Designing a nanobody against a bacterial diphosphokinase

The target is 2-amino-4-hydroxy-6-hydroxymethyldihydropteridine diphosphokinase, a folate synthesis enzyme from Xanthomonadales. Its site comprises a helical stretch from Glu17 to Leu29, a second helix bearing Arg74, Ile75, Glu78 and Leu79, and a strand and loop from Phe34 to Thr37.

Target sequence: MTSSWLLMLGSNLDGDERVHAALAALRMLGPAKFVTTIRRLPAHGDASAPDFHNVLVTLESGRDRAALVADLKRIEHELGRVHGSGRVAIDIDLLARRDGVRWLADPHATEKGDLDQPPARVLLREAGIAVEA

Starting nanobody: QVQLVESGGGLVQPGGSLRLSCAASGFSIRYVIMGWYRQAPGKQRELVARFAIGVIAEYADSVKGRFTISGDNAKNTVYLQMNSLKPEDTAVYYCNAERVGLRPGEEDEDYWGQGTQVTVSS

Backbone model:
Amino acid sequence: MTSSWLLMLGSNLDGDERVHAALAALRMLGPAKFVTTIRRLPAHGDASAPDFHNVLVTLESGRDRAALVADLKRIEHELGRVHGSGRVAIDIDLLARRDGVRWLADPHATEKGDLDQPPARVLLREAGIAVEA
Amino acid sequence: QVQLVESGGGLVQPGGSLRLSCAASGFSIRYVIMGWYRQAPGKQRELVARFAIGVIAEYADSVKGRFTISGDNAKNTVYLQMNSLKPEDTAVYYCNAERVGLRPGEEDEDYWGQGTQVTVSS
Repeated sequence: MTSSWLLMLGSNLDGDERVHAALAALRMLGPAKFVTTIRRLPAHGDASAPDFHNVLVTLESGRDRAALVADLKRIEHELGRVHGSGRVAIDIDLLARRDGVRWLADPHATEKGDLDQPPARVLLREAGIAVEA
Repeated sequence: QVQLVESGGGLVQPGGSLRLSCAASGFSIRYVIMGWYRQAPGKQRELVARFAIGVIAEYADSVKGRFTISGDNAKNTVYLQMNSLKPEDTAVYYCNAERVGLRPGEEDEDYWGQGTQVTVSS
């Protein structure tokens, strides 16, 4: 049995290139597709930080949540490496899981406030997606 | 314009080795899933290996431990190192690129090379 997962990808280095690489890696886990355009948005909480490129994607997977999170963190780790001077930031946030016609908020995302932050709010509005507690 | 050009096929004895190359143009291999598939006469095309370069690789059970997929981002080229070749590996080998649609609702695209023949026989 597979579930649909709603993920937010973000990077503030090398334009949108890390976002594209992350999507390719997610496709190795299961069908994944854009549900928004890639948006350039201000970094939350640090006005001096570079803008992010953010996007919402869906991923179809039969993994349970714990296994999926482990895979997502491995992808973040591998894509965070750069040759030369330092790591490229890439974030893959698990926002929600599909339940019937509804998107149910991920408990960790709710606890962190991810769904209330400008990147997620902007992208959810673009996608026409309501995420329920 | 997307192009995939395979090379490196040939005739080899059982136990031998070959290295296939796939030169890609029109996109960066960093941003797609690249893969090798093969098709023997009278059989369906089957996955050999696929990867998101530098992150995740996947192999058919029949080739695990013998074949290695790799890439060179600077040359935009994907390789398949084939060791301990067996007659059962005889097939046309195809390079594949799986490119995600760039907008919501846009279909994904698969690109295929023309194939390179690998023949393993005494």

Residues are numbered sequentially along each chain, not by an antibody scheme. All structures and effects here come from comparing predicted complexes, and none is measured. Mutations are always in the nanobody, and each mutant is built on and compared with the working design, the best so far.

What happens with Ile33Thr, in CDR1, where isoleucine rests against the target's Ala24, Arg27 and Met28? The mutant ranks worse. Threonine hydrogen-bonds to the Ala24 backbone but gives up the packing, and the nanobody's Val55 and Ile56 lose the target's Ile75. One polar bond seems poor payment for that nonpolar contact.

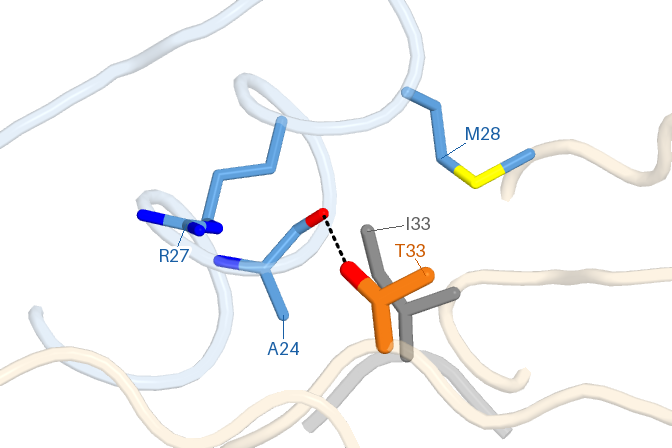
Ile33Thr beside the target's Ala24, Arg27 and Met28, with the old side chain gray, the new one orange and target residues blue. Each close-up shows one of several predicted models, with close polar atoms joined by dashes; the text follows the consensus of the predictions, so the two can differ.

How does Met34Val/Gly54Leu/Val100Leu fare? Met34 has no stable contact, Gly54 grazes the target's Glu78, and Val100, in CDR3, lies against its Leu23 and Arg27. The calculation disfavors the combination. Leu100 adds the target's Ala24, while the other new residues make no lasting contact. The nanobody's Ala52 and Ile53 gain packing, but Val55 loses the target's Ala25, Ile75 and Leu79, which may be the greater cost.

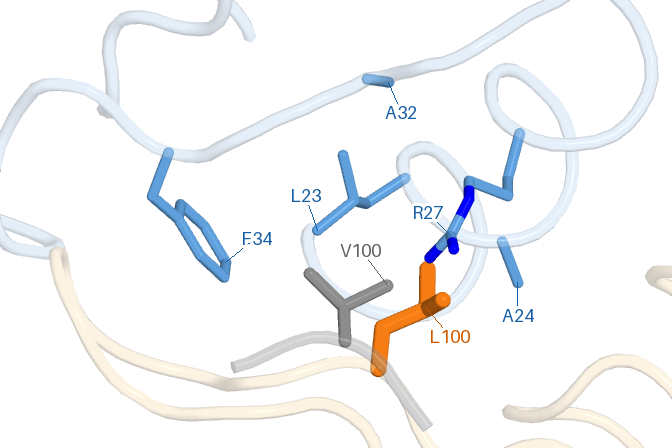
Val100Leu with the target's Leu23, Ala24 and Arg27.

What about Ile33Lys, replacing the same isoleucine over the target's Ala24, Arg27 and Met28? It ranks far worse, and no reliable complex is predicted. A long, positive side chain probably fits badly on a largely nonpolar patch beside an arginine.

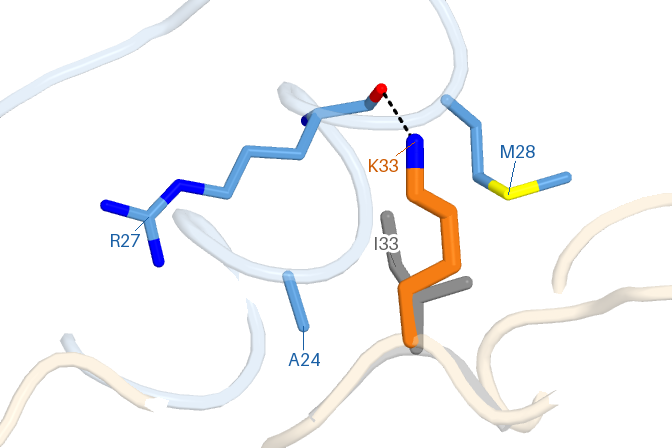
Ile33Lys with the target's Ala24, Arg27 and Met28.

What does Phe51Trp do in CDR2, where phenylalanine only brushes the target's Met28? It is predicted to be deleterious. Tryptophan gets no better hold on Met28, while the nanobody's Val55 loses the target's Leu79 and Pro104 loses Thr36. The larger ring may shift the nanobody slightly.

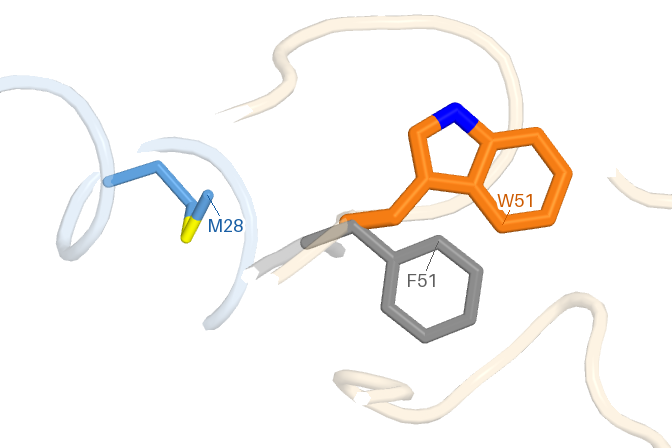
Phe51Trp near the target's Met28.

Where does Arg30Tyr/Ala52Thr/Val55Ile land? Arg30 sits near the target's similarly charged Arg18, Ala52 touches its Ala25, and Val55 nestles among its Ala25, Ile75, Glu78 and Leu79. The mutant ranks worse. Tyr30 meets the target's Ala21, Thr52 adds Ala24, and Ile55 forms a backbone hydrogen bond with Arg74 but loses Ile75. These mostly look like gains, so the contacts do not readily explain the result.

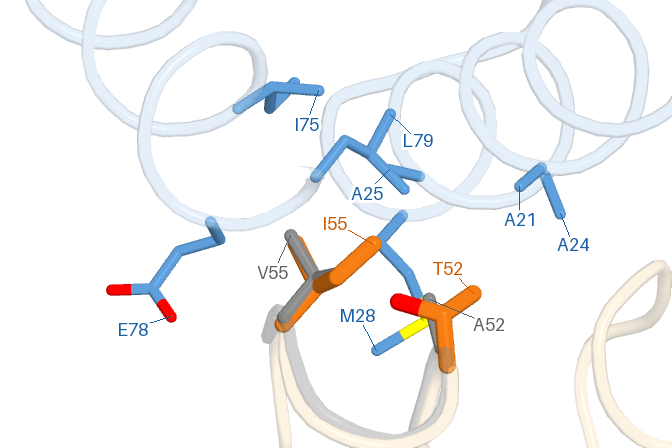
Val55Ile and Ala52Thr with the target's Ala24, Ala25, Ile75, Glu78 and Leu79.

What if Ile33Gln is placed over the target's Ala24, Arg27 and Met28? The calculation strongly disfavors it. Glutamine keeps only Met28, although the nanobody's Ile56 picks up the target's Arg74. Since even an uncharged amide fares badly, position 33 appears to need a nonpolar side chain.

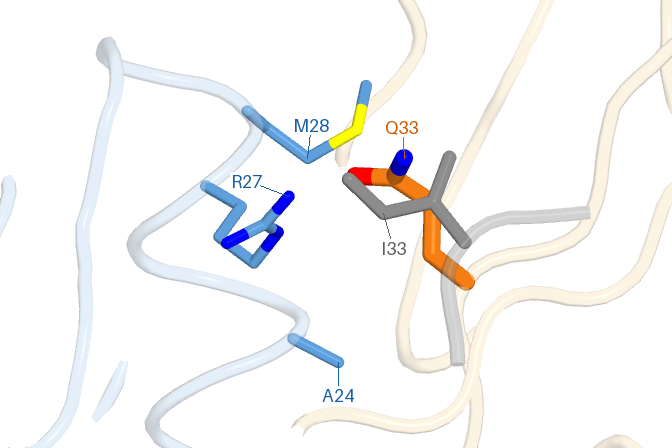
Ile33Gln with the target's Ala24, Arg27 and Met28.

What follows from Tyr31Asn, given that this CDR1 tyrosine hydrogen-bonds to the target's Glu17 and lies across Glu17, His20 and Ala21? The mutation is predicted to be beneficial and enters the working design. Asparagine touches only His20, so the contacts alone do not account for the gain. Perhaps a smaller residue sits more easily against this helix.

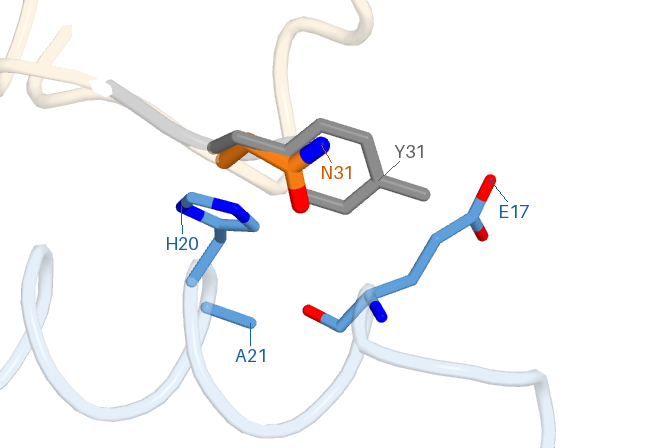
Tyr31Asn with the target's Glu17, His20 and Ala21.

How does Arg50Ser/Pro104Asn/Asp108Leu compare? Arg50 leans on the target's Met28, Pro104 on its Thr36, and Asp108 forms a salt bridge with its Arg27. The mutant ranks far worse, with no dependable docking arrangement. Losing packing and a charge pair together is a plausible cause, though the blame cannot be divided.

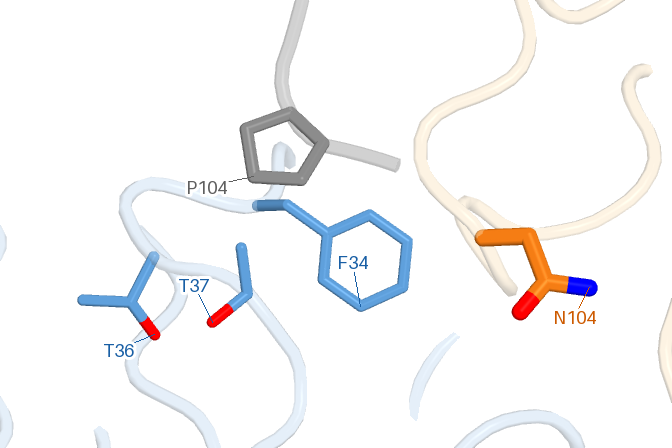
Pro104Asn, laid onto the earlier design's pose, with the target's Phe34, Thr36 and Thr37.

What comes of Arg30Lys/Asn31Val/Ile33Val, all in CDR1? Arg30 is still near the target's Arg18, Asn31 touches its His20, and Ile33 now rests on its Arg27 and Met28. The calculation favors this mutant, and all three mutations are carried forward. Lys30 forms a salt bridge with Glu17, Val31 keeps His20, and Val33 covers Ala24 and Met28, though the nanobody's Ile56 loses the target's Leu29. Trading a likely repulsion for an attraction while keeping position 33 nonpolar could explain the gain, but no mutation is tested alone.

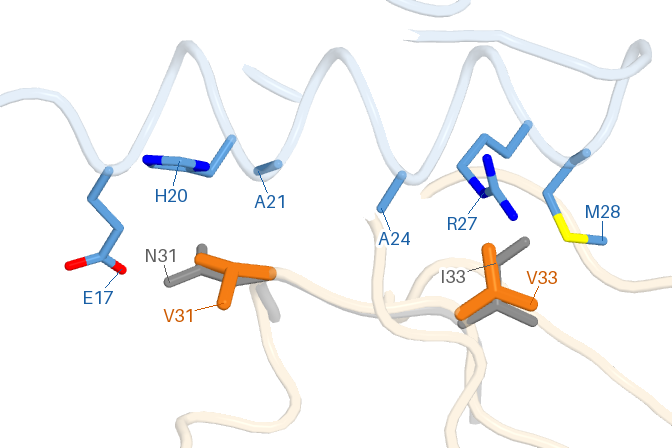
Ile33Val and Asn31Val with the target's His20, Ala24, Arg27 and Met28.

What is the effect of Ile56Leu, where CDR2 meets the target's Met28 and Ile75? It is predicted to be neutral, and Ile56 stays. Leucine keeps both partners and adds Leu29, suggesting that this hydrophobic patch accepts either shape.

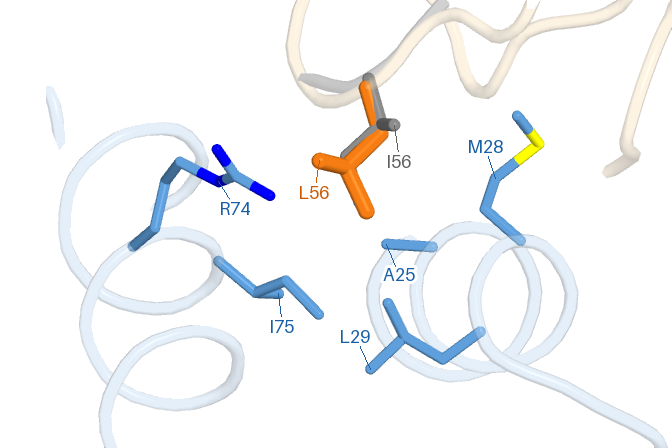
Ile56Leu with the target's Met28, Leu29 and Ile75.

And Phe51Ser/Ala52Leu/Val55Ile? Phe51 skims the target's Met28, Ala52 touches its Ala25, and Val55 contacts its Ala25, Ile75, Glu78 and Leu79. This is expected to hurt badly. Ser51 still skims Met28 and Leu52 adds Ala24, but Ile55 retains only Leu79, and the nanobody's Ile56 loses Ile75. The added bulk may push CDR2 off the second helix, or the loop may need Phe51 for support.

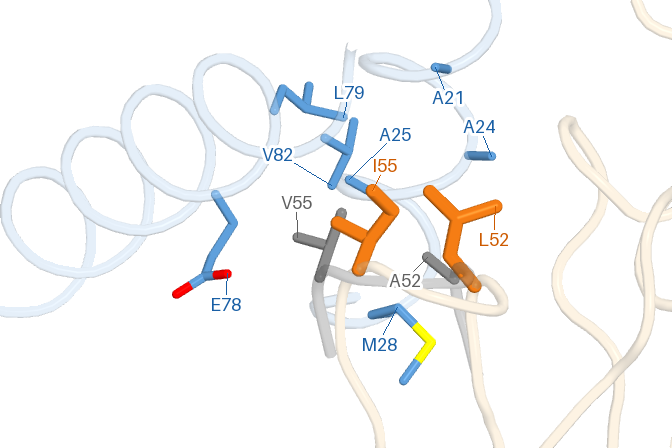
Val55Ile and Ala52Leu with the target's Ala24, Ala25, Glu78 and Leu79.

How does Val31Tyr/Val55Ile/Val100Leu turn out? Val31 touches the target's His20, Val55 spans both its helices, and Val100 lies on its Leu23 and Arg27. The mutant ranks worse. Tyr31 regains its hydrogen bond to Glu17, but the nanobody's Lys30 loses its salt bridge there. Ile55 keeps only Glu78, and Leu100 finds no new partner. Larger side chains seem to displace useful contacts, though none is singled out.

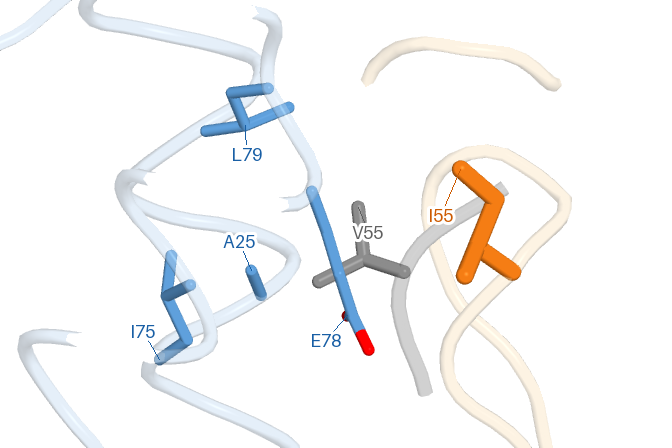
Val55Ile with the target's Ala25, Ile75, Glu78 and Leu79.

What does Leu102Gly change, with this CDR3 leucine now only grazing the target's His20 and Phe34? The ranking is about the same, and Leu102 stays. Glycine makes no stable contact, while the nanobody's Arg99 gains a backbone hydrogen bond with the target's Arg27. The leucine apparently contributes little.

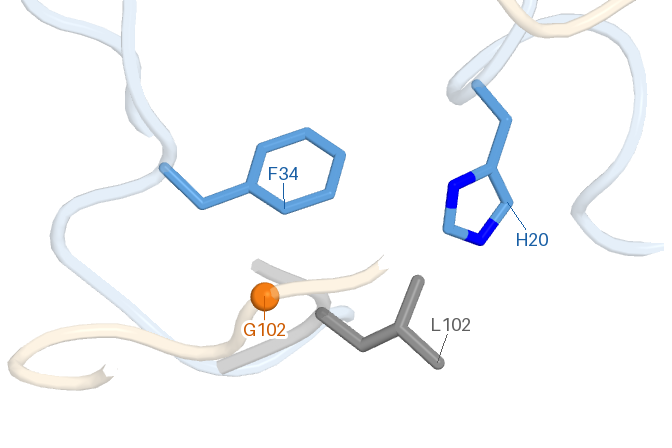
Leu102Gly near the target's His20 and Phe34.

What about Val100Pro, at the CDR3 contact with the target's Leu23 and Arg27? It ranks better and joins the working design. Proline keeps both partners, and the nanobody's Ala52 gains the target's Ala24. Because proline restricts the backbone, it may hold the loop in a suitable shape while still offering a compact nonpolar surface.

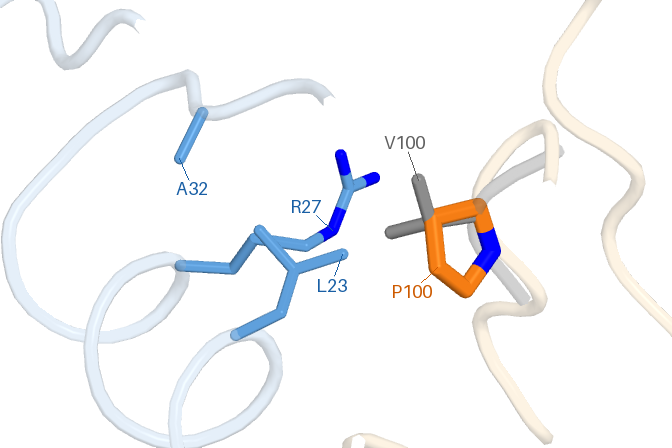
Val100Pro with the target's Leu23 and Arg27.

How does Val32Thr fare, at a CDR1 position only just within reach of the target's Ala24? It is predicted to be neutral and is not kept. Threonine is just as marginal, although the nanobody's Val31 gains the target's Ala21. A hydroxyl probably matters little so far to the side of the interface.

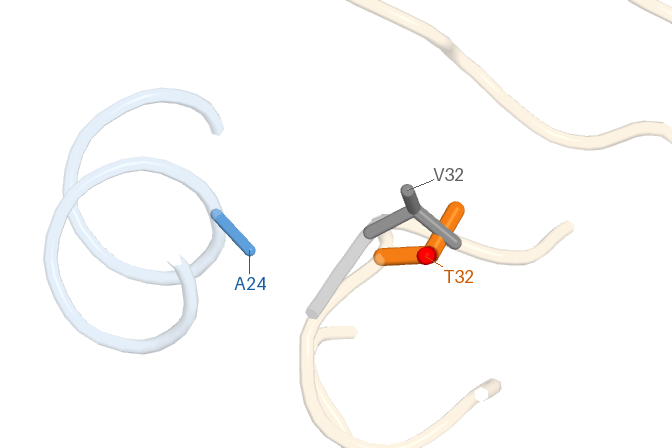
Val32Thr near the target's Ala24.

What results from Val32Ile/Pro104Asp/Asp108Glu? Val32 brushes the target's Ala24, Pro104 rests on its Val35 and Thr36, and Asp108 pairs with its Arg27. The calculation disfavors the mutant. Ile32 remains peripheral, Asp104 trades the packing for a salt bridge with the target's Lys33, and Glu108 has no lasting partner. The new charge pair apparently cannot replace what is lost.

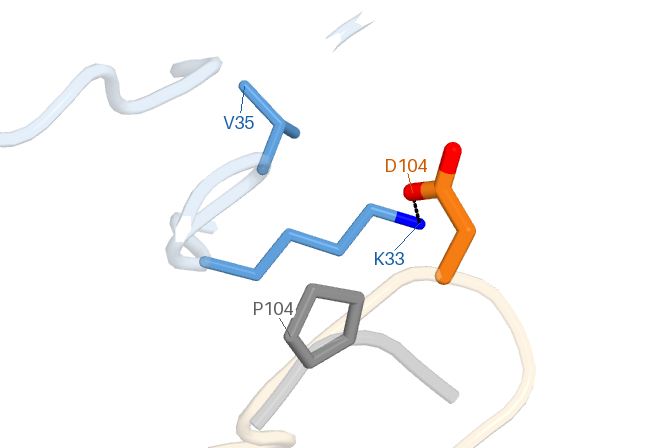
Pro104Asp, with the old nanobody laid onto the new pose, beside the target's Lys33 and Val35.

What does Asp108Glu do alone, where aspartate pairs with the target's Arg27? It ranks about level, and Asp108 stays. Glutamate preserves the salt bridge, so either acid seems to serve. The previous mutant's loss of this bridge therefore probably depended on its other mutations.

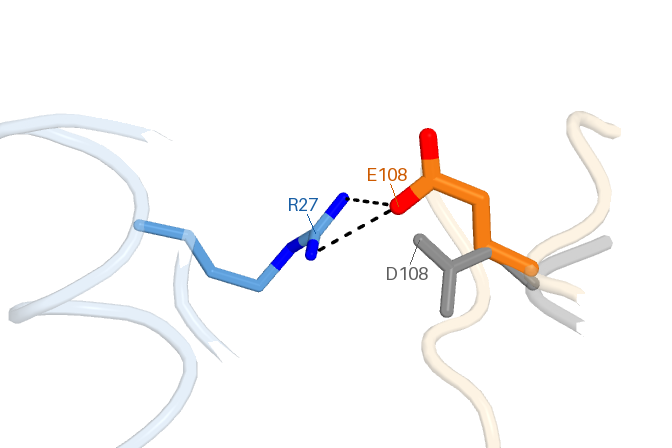
Asp108Glu with the target's Arg27.

And what of Pro104Ser, where proline rests on the target's Val35 and Thr36? It is expected to hurt. Serine makes no stable contact, and although the nanobody's Glu106 and Asp108 gain polar links to the target's Lys33, these do not compensate. As with aspartate here, the likely loss is proline's packing, its rigidity or both.

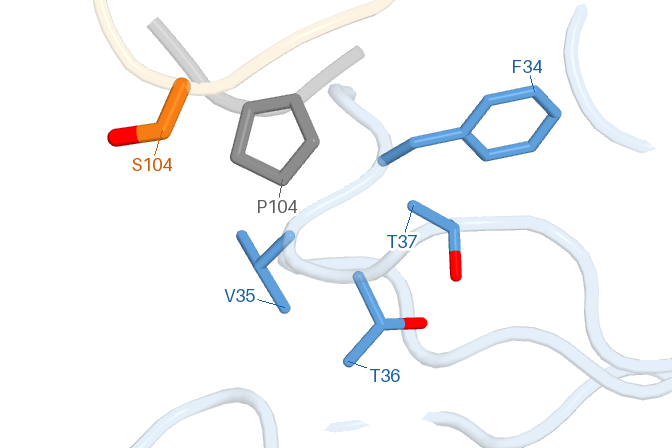
Pro104Ser with the target's Val35 and Thr36.

The best design overall carries Arg30Lys/Tyr31Val/Ile33Val/Val100Pro. It ranks far better than the start, and its interface is predicted with confidence.

Final nanobody: QVQLVESGGGLVQPGGSLRLSCAASGFSIKVVVMGWYRQAPGKQRELVARFAIGVIAEYADSVKGRFTISGDNAKNTVYLQMNSLKPEDTAVYYCNAERPGLRPGEEDEDYWGQGTQVTVSS

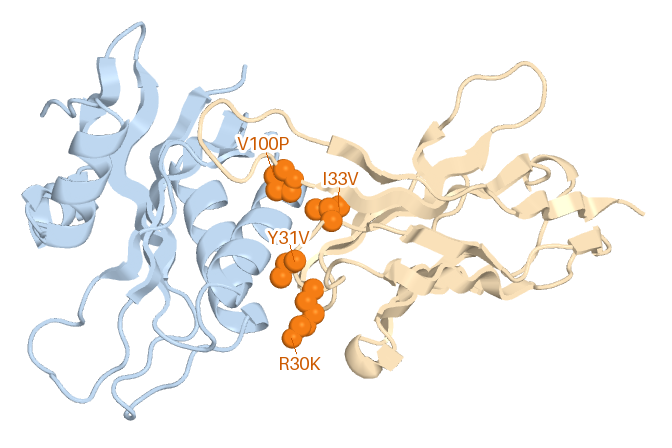
The final complex, with the target pale blue, the nanobody pale orange and side chains that differ from the start as orange spheres.

What, then, does this target want? The predictions favor compact nonpolar side chains along its first helix: the nanobody's Val33 on Ala24 and Met28, Ala52 on Ala24 and Ala25, and Pro100 on Leu23 and Arg27. Position 31, over the target's His20, does better with something smaller than tyrosine. The nanobody's Val55 and an isoleucine or leucine at 56 extend the packing to the second helix, while Pro104 covers the target's Val35 and Thr36.

Around this core, the favored design pairs Lys30 with the target's Glu17 and an acid at 108 with its Arg27. The nanobody's Arg50 lies on the target's Met28 and hydrogen-bonds to the Arg27 backbone. Nanobody positions 32 and 102 appear more forgiving.

The predictions argue against polar or charged residues at nanobody position 33, tryptophan at 51 and giving up Pro104. Extra bulk at 52, 55 or 100 also looks unpromising, although it appears only alongside other mutations. On this surface, a new hydrogen bond or salt bridge is seldom predicted to repay the loss of close nonpolar packing.